# Mutating a nanobody against NT5C

The target was deoxypyrimidine-specific 5' nucleotidase type C protein (NT5C) from Bacillota.

Target sequence: MKVIFLDIDGVLYPCRKRISPYTTFRFDREQLVKHYQCAAIRDLSDYDLACAQNGFAHSAIQLLKTLIQKSNAVIVISSSWKFSHTLPQLKALFAFYALQNAIVDSTSNDYGFLKTPAIRAYLKDHPNITQYIVVDDLNMENEFHEHAITCPDLFDEACYQKALNVLSH

Starting nanobody, numbered sequentially along the chain: EVQLQESGGGLVQAGGSLRLSCAASGRNIHPQMKGWFRQAPGKEREFVAEINKAKDPDYYADSVKGRFTISRDNAKNTVYLQMNSLKPEDTAVYYCAAPGGMVMYFQYWGQGTQVTVSS

Predicted starting complex, target first:
């Protein structure tokens, strides 16, 4: 199994893309559930729906989709978004981009904001992982070496090429 | 439990200075990013300043640029707002805020500290 340990903020979601807390949201959840064929969309907050519809960087999402298509990798969410979302809710966010089925798990919340130990624990518990990458705006190159894909400003073409190279072996 | 506790507010004359402090604790509070907001009576709460991750720039509202500086003391797990050249229009309750797991969403808020600037 090939795994992408995926962060969200600074990778797929621009760090300064704020949605005003005073914005009136007008979402038809039942229409969205039908459109995306994803019942868990019903459980997303109005803020979550606004982020999924308007907040994610389209170019980064398209590169991620291409990476998965070429590598057959699955996604394990390493993002701190896992603190306020269940796995079905994380999958529902990605249903807006047809990526819900690529998301198979998340790293443990037991390590708080410590990314390295959470990822290492996941690798230890899943010895069937044959290749992996760590995609994050946090530089983890000292910890994960060639597996670390540091995104200085979102997941871009340079990040994609490095990621594809690692996942090809 | 998450707690943000502001301190350092008070009464100061125009042109004076104050330093606000925000002590943060809790498991799910973002370890680096904090913001300062303020609310004057009868007005909406407004953004003042934000300290980001180590390599990202800090941000300031236009009304405070050059007068206010946000900083962090890692040894004390405390964020500061240094307020210089204070004006009567800076009179407000100042709130410390922090994200949880979603960086762009300020989930946690302190109770606020009053700053009053007299002419």
């Amino acid at each position: 199994m090939k795994v992408i340990f995926l962060d969200i903020d600074g990778v797929l979601y621009p760090c300064r893309k704020r949605i005003s807390p005073y914005t009136t949201f007008r979402f038809d959840r039942e229409q969205l559930v039908k459109h995306y064929q994803c019942a868990a969309i019903r459980d997303l907050s109005d803020y979550d729906l606004a982020c999924a519809q308007n907040g994610f960087a389209h170019s980064a999402i398209q590169l991620l989709k291409t990476l998965i298509q070429k590598s057959n990798a699955v996604i394990v969410i390493s993002s701190s978004w896992k603190f306020s979302h269940t796995l079905p809710q994380l999958k529902a966010l990605f249903a807006f981009y047809a990526l819900q089925n690529a998301i198979v798990d998340s790293t443990s919340n037991d390590y708080g904001f410590l990314k390295t130990p959470a990822i290492r624990a996941y690798l230890k518990d899943h010895p069937n992982i044959t290749q992996y990458i760590v995609v994050d705006d946090l530089n983890m190159e000292n910890e994960f070496h060639e597996h670390a894909i540091t995104c200085p400003d979102l997941f871009d073409e340079a990040c994609y090429q490095k990621a594809l190279n690692v996942l090809s072996h | 439990e998450v707690q943000l506790q502001e301190s350092g507010g008070g009464l100061v004359q125009a042109g004076g200075s104050l330093r606000l402090s925000c002590a943060a604790s809790g498991r799910n509070i973002h370890p680096q990013m904090k913001g300062w907001f303020r609310q004057a009576p009868g007005k909406e709460r407004e953004f003042v300043a934000e300290i980001n991750k180590a390599k990202d720039p800090d941000y300031y509202a236009d009304s405070v640029k050059g007068r206010f500086t946000i900083s962090r003391d890692n040894a004390k797990n405390t964020v500061y707002l240094q307020m210089n050249s204070l004006k009567p229009e800076d009179t407000a309750v100042y709130y410390c805020a922090a994200p949880g797991g979603m960086v762009m969403y300020f989930q946690y808020w302190g109770q606020g500290t009053q700053v009053t600037v007299s002419s």

All structures and outcomes here were computed, and no affinity was measured.

## 1. E50Y, G101P, F106G

Combining E50Y in CDR2 with G101P and F106G in CDR3 was predicted to impair binding severely. In the starting nanobody, Glu50 formed salt bridges with the target's Arg16 and Arg18, Gly101 made a backbone hydrogen bond to target Ser80, and Phe106 lay against Arg18. The candidate had no reliable pose. Lost charge, a stiffened backbone or the missing ring could each have contributed.

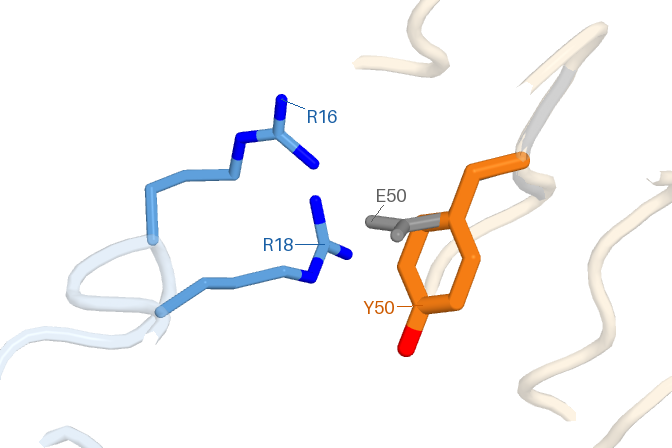
E50Y near target Arg16 and Arg18, laid onto the earlier pose, with the old side chain gray, the new one orange and target residues blue. These views use one predicted model apiece and draw its polar contacts as dashes; only those that persist from model to model count as bonds in the text.

## 2. M102S

The CDR3 mutation M102S was strongly disfavored by the calculation. Met102 had rested against the target's Tyr47, Trp81 and His85, and the serine version could not be placed with confidence. In this loop, the long methionine probably supplied nonpolar contact that serine could not replace. The starting sequence remained the working design.

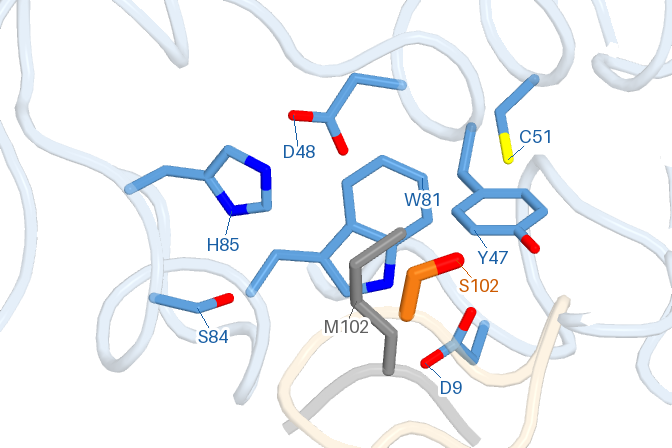
M102S beside target Tyr47, Trp81 and His85.

## 3. M33Y, M102S, M104A

With M33Y in CDR1 and M102S and M104A in CDR3, the nanobody was expected to be a stronger binder, and this became the working design. Met33 had made no steady contact, whereas Tyr33 grazed the target's Cys15 and Arg18. Ser102 kept only Trp81 of its predecessor's partners. Met104 had spread across target Tyr13 and Cys15 through Arg18; Ala104 retained Tyr13 and formed a main-chain hydrogen bond with the backbone of Ile19.

The nanobody's framework also joined in: Phe37 met target Pro21, and Arg45 and Glu46 made backbone hydrogen bonds to target Tyr22. A slimmer CDR3 may have let the nanobody settle differently, although no single mutation could be credited. The effect of M102S evidently depended on its neighbors.

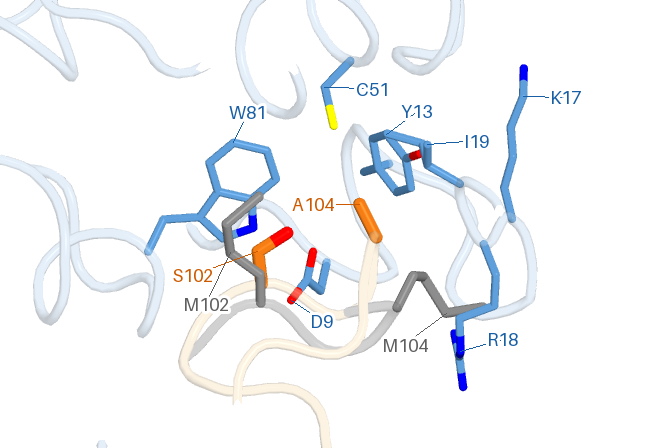
M104A and M102S among target Tyr13, Arg18, Ile19 and Trp81.

## 4. A104G

A104G, in CDR3, was predicted to bind far worse. Alanine's contact with target Tyr13 and its backbone bond to Ile19 gave way to an uncertain pose. Glycine can make the same hydrogen bond, so the likelier causes were the missing methyl group and a more flexible loop.

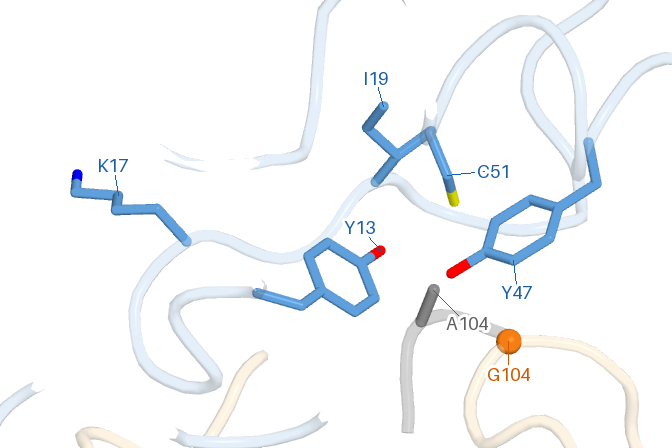
A104G near target Tyr13 and Ile19.

## 5. Y105W

The calculation favored Y105W in CDR3, and the mutation was carried forward. Tyr105 had leaned on target Tyr47, while Trp105 reached both Tyr47 and Cys51. The larger indole ring probably covered this helical surface more fully, outweighing the loss of a backbone hydrogen bond between the nanobody's Phe47 and target Tyr22.

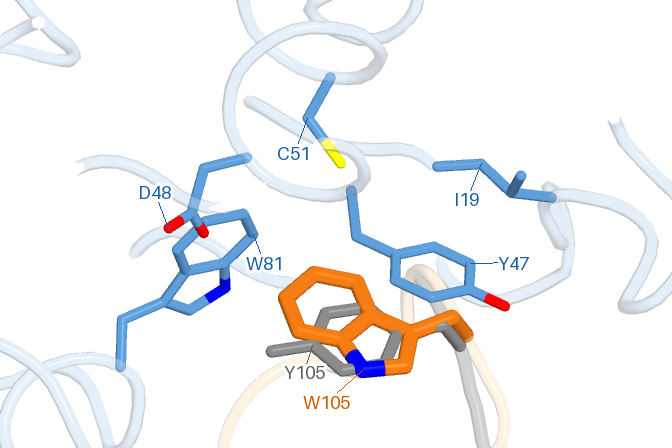
Y105W alongside target Tyr47, Cys51 and Trp81.

## 6. V103R

Introducing V103R into CDR3 was expected to give a weaker binder. Like valine, arginine made backbone hydrogen bonds to the target's Asp9 and Arg18 and touched Asp9 and Cys15. It added a salt bridge to Asp137, and the nanobody's His30 gained contact with target Phe113. These contacts did not explain the decline, though confining a long, charged side chain may have cost more than the bridge returned.

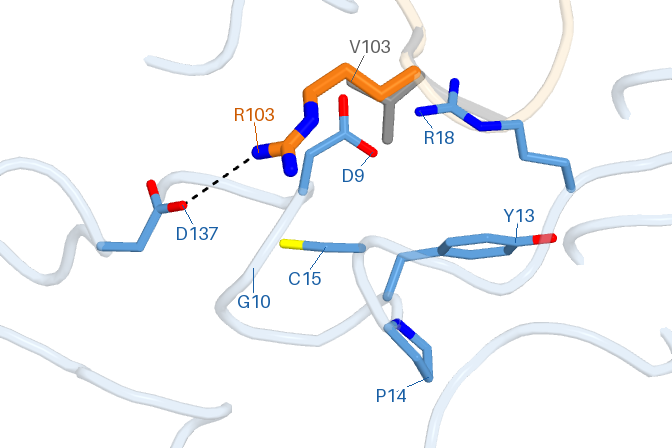
V103R among target Asp9, Cys15, Arg18 and Asp137.

## 7. G100D, W105E

The CDR3 pair G100D and W105E was heavily disfavored by the calculation. Gly100 had only brushed target Phe113, while Trp105 had covered Tyr47 and Cys51. No dependable complex emerged. Replacing an aromatic ring with a carboxylate on a largely nonpolar surface was a plausible cause, but Asp100 could also have interfered.

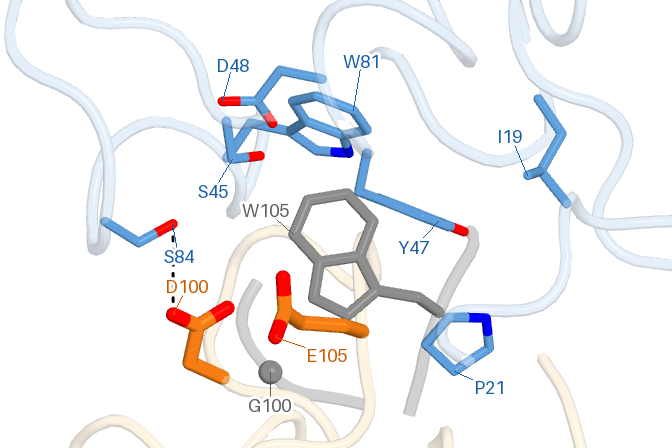
W105E and G100D, with target Tyr47, Asp48 and Trp81 nearby.

## 8. G101R, S102R, V103N

Together, G101R, S102R and V103N in CDR3 were predicted to impair binding sharply. The original stretch had made backbone hydrogen bonds to target Ser80 and Trp81 through Gly101, and to Asp9 and Arg18 through Val103, with Ser102 against Trp81. The candidate's placement was unresolved. Bulky arginines may have kept the backbone from approaching closely, and asparagine lacked valine's nonpolar surface.

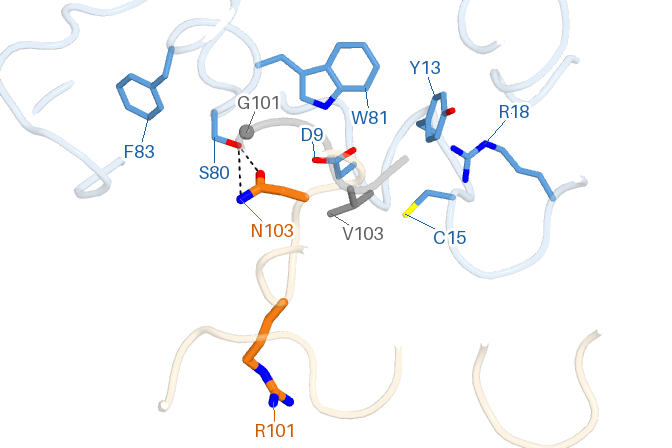
V103N and G101R near target Asp9, Arg18, Ser80 and Trp81.

## 9. R27K

R27K in CDR1 left predicted binding essentially unchanged and was not adopted. Arg27 had donated a hydrogen bond to the backbone of target Asn109, whereas lysine only skimmed Asn109 and Phe113. That bond apparently mattered little, at least while the positive charge remained.

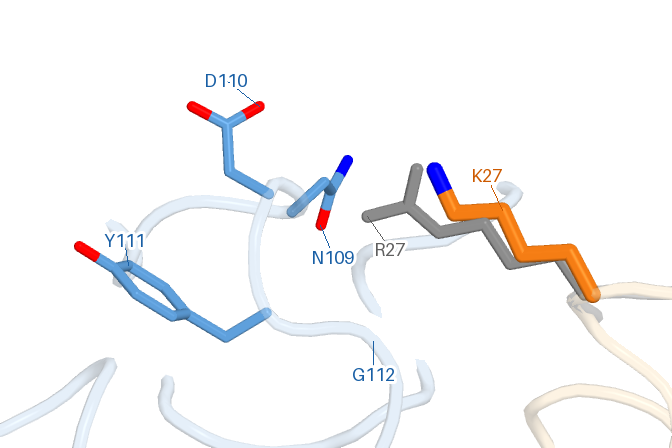
R27K beside target Asn109 and Asp110.

## 10. E50Y

On its own, E50Y in CDR2 was expected to make a much weaker binder. The working design's Glu50 paired with target Arg18, and the tyrosine candidate yielded no credible pose. A bulky, neutral ring presumably could not replace a carboxylate at this basic loop. The mutation may therefore have contributed to the first candidate's result too.

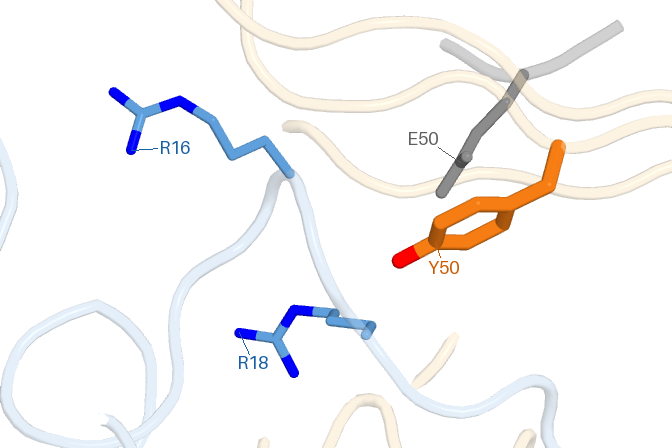
E50Y facing target Arg16 and Arg18.

## 11. R27T, N28D, S102E

A candidate carrying R27T and N28D in CDR1 and S102E in CDR3 was predicted to bind much worse. Previously, Arg27 had bonded to target Asn109, Asn28 had lightly touched Phe83 and Phe113, and Ser102 had sat against Trp81. The new complex was too uncertain to interpret. Placing acidic groups beside aromatic surfaces may have been costly, but the mutations were not separated.

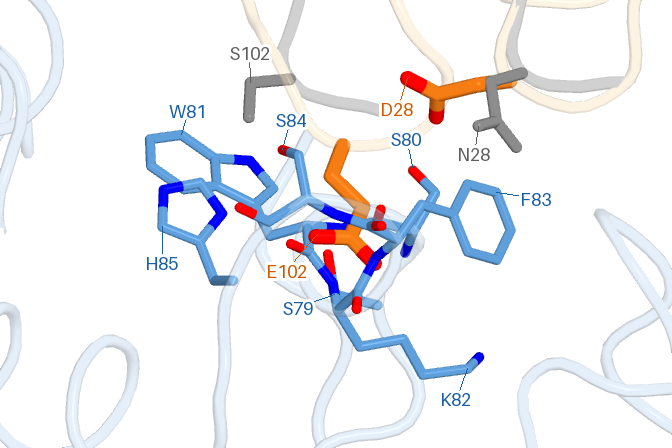
S102E and N28D, laid onto the earlier pose, near target Trp81, Phe83 and His85.

## 12. P31F, S102M, A104W

The calculation strongly disfavored P31F in CDR1 combined with S102M and A104W in CDR3. Pro31 had met target Phe113, Ser102 had met Trp81, and Ala104 had fitted beside Tyr13 and Ile19. The enlarged residues gave no trustworthy pose. Methionine at 102 had been accommodated in the starting design, so crowding from the new rings, or from the combination, seemed more likely than a problem with methionine itself.

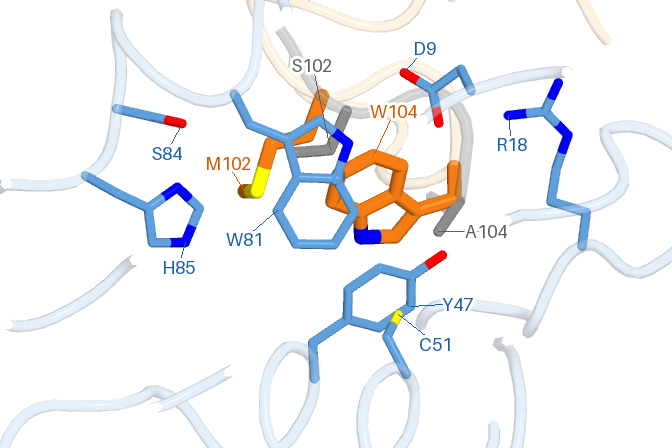
A104W and S102M among target Arg18, Tyr47, Trp81 and His85.

## 13. F106H

Predicted binding fell steeply with F106H in CDR3. Phe106 had rested on target Arg18, but no convincing arrangement was found with histidine. The smaller, more polar imidazole was probably a poorer partner for arginine than a phenyl ring, which can offer both nonpolar and cation–π contact.

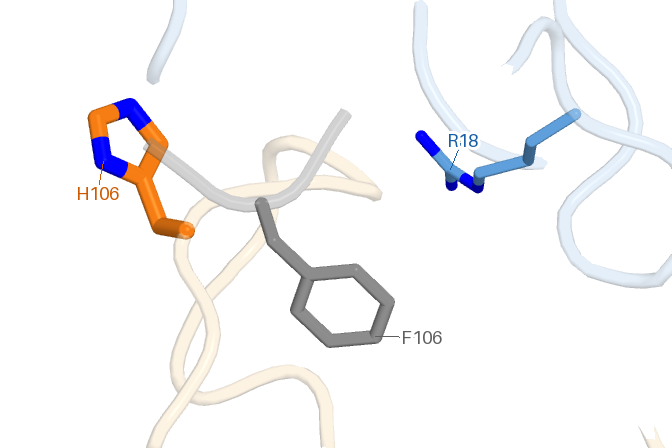
F106H next to target Arg18.

## 14. G100L, S102F, A104F

The CDR3 mutations G100L, S102F and A104F were expected to produce a far weaker binder. The small residues they replaced had lain near target Phe113, Trp81 and Tyr13, respectively, and the candidate had no well-defined pose. Added hydrophobic bulk may have overfilled the site and disturbed the backbone bond to target Ile19.

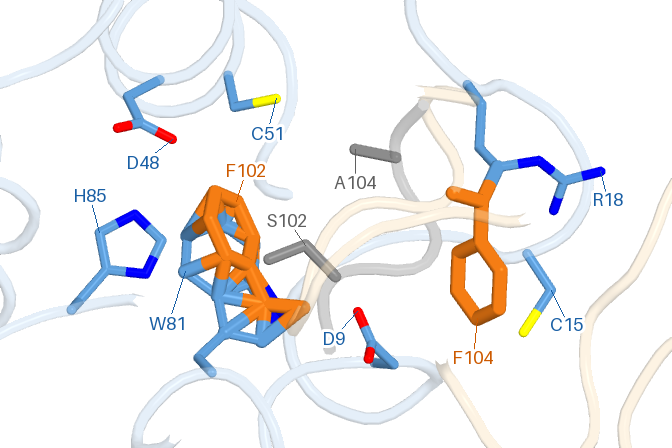
S102F and A104F near target Cys15, Arg18, Cys51 and Trp81.

## 15. R27N, S102K

Pairing R27N in CDR1 with S102K in CDR3 was predicted to impair binding greatly. Arg27 had bonded to target Asn109 and Ser102 had touched Trp81, but the candidate could not be positioned reliably. Since R27K had given up the same bond harmlessly, a long, charged residue at 102 was the likelier cause, though the lost charge at 27 could not be excluded.

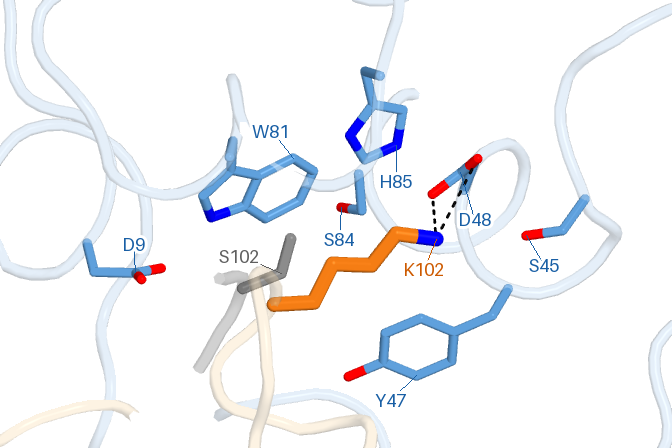
S102K among target Asp48, Trp81 and His85.

## 16. P31I

With P31I in CDR1, the nanobody was predicted to bind worse. Both proline and isoleucine contacted target Phe113, so the contacts offered no explanation. Proline's rigidity may have helped hold the loop in shape.

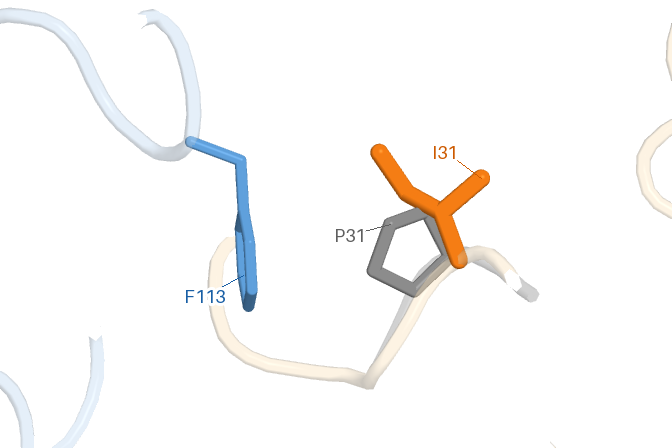
P31I against target Phe113.

## 17. N52Q, K53R

The CDR2 mutations N52Q and K53R were predicted to improve binding, and both were kept. Asn52 had grazed target Arg16, while the longer Gln52 lightly touched Arg18 as well. Arg53 preserved the salt bridge that Lys53 had made with target Asp137. Its guanidinium group may have paired better with the carboxylate, but neither mutation was tested alone.

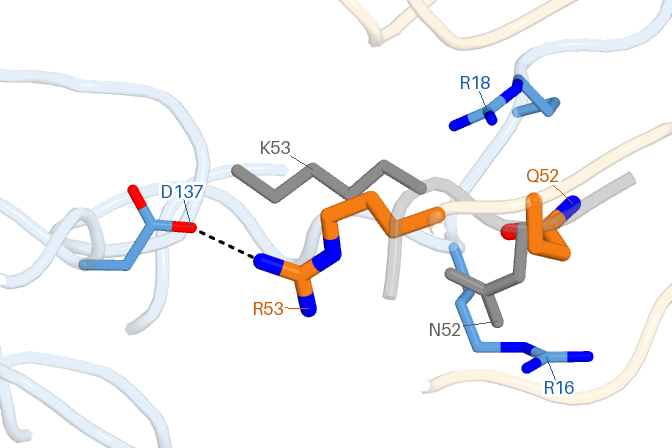
K53R and N52Q near target Arg16, Arg18 and Asp137.

## The resulting design

Candidate 17 was the best overall, carrying M33Y, N52Q, K53R, M102S, M104A and Y105W. It was predicted to bind far better than the starting nanobody, although its modelled interface was only moderately confident.

Final sequence: EVQLQESGGGLVQAGGSLRLSCAASGRNIHPQYKGWFRQAPGKEREFVAEIQRAKDPDYYADSVKGRFTISRDNAKNTVYLQMNSLKPEDTAVYYCAAPGGSVAWFQYWGQGTQVTVSS

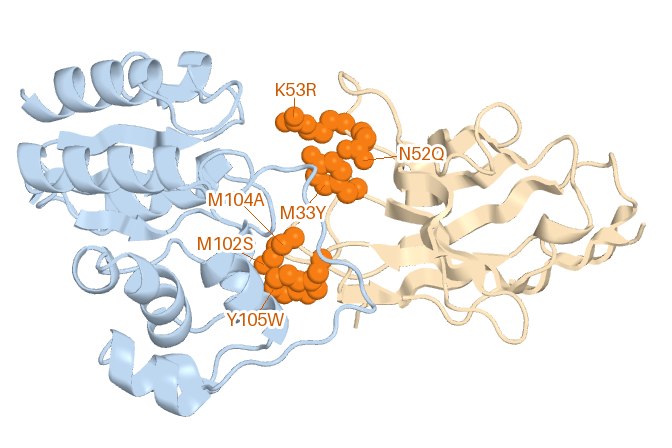
The final complex, with the target pale blue, the nanobody pale orange and the side chains that differ from the start as orange spheres.

## What the predictions favored

CDR3 carried most of the interface. The predictions favored a compact stretch of Gly101, Ser102, Val103 and Ala104, making backbone hydrogen bonds to the target's Ser80, Trp81, Asp9, Arg18 and Ile19. Serine at 102 was favored only alongside M33Y and M104A. Aromatic residues followed, with Trp105 against target Tyr47, Cys51 and Trp81, and Phe106 against Arg18.

Around this core, the calculation favored an acid at nanobody position 50 for target Arg18, a base at 53 for Asp137 (arginine, paired with Gln52), and proline at 31 for Phe113. The framework's Phe37, Arg45 and Trp109 covered target Pro21 and Tyr22. Position 27 accepted either arginine or lysine.

The changes to avoid, by these predictions, were tyrosine at 50, isoleucine at 31, arginine at 103, glycine at 104 and histidine at 106. Combinations that added charge or bulk across positions 100 to 104 were also consistently disfavored.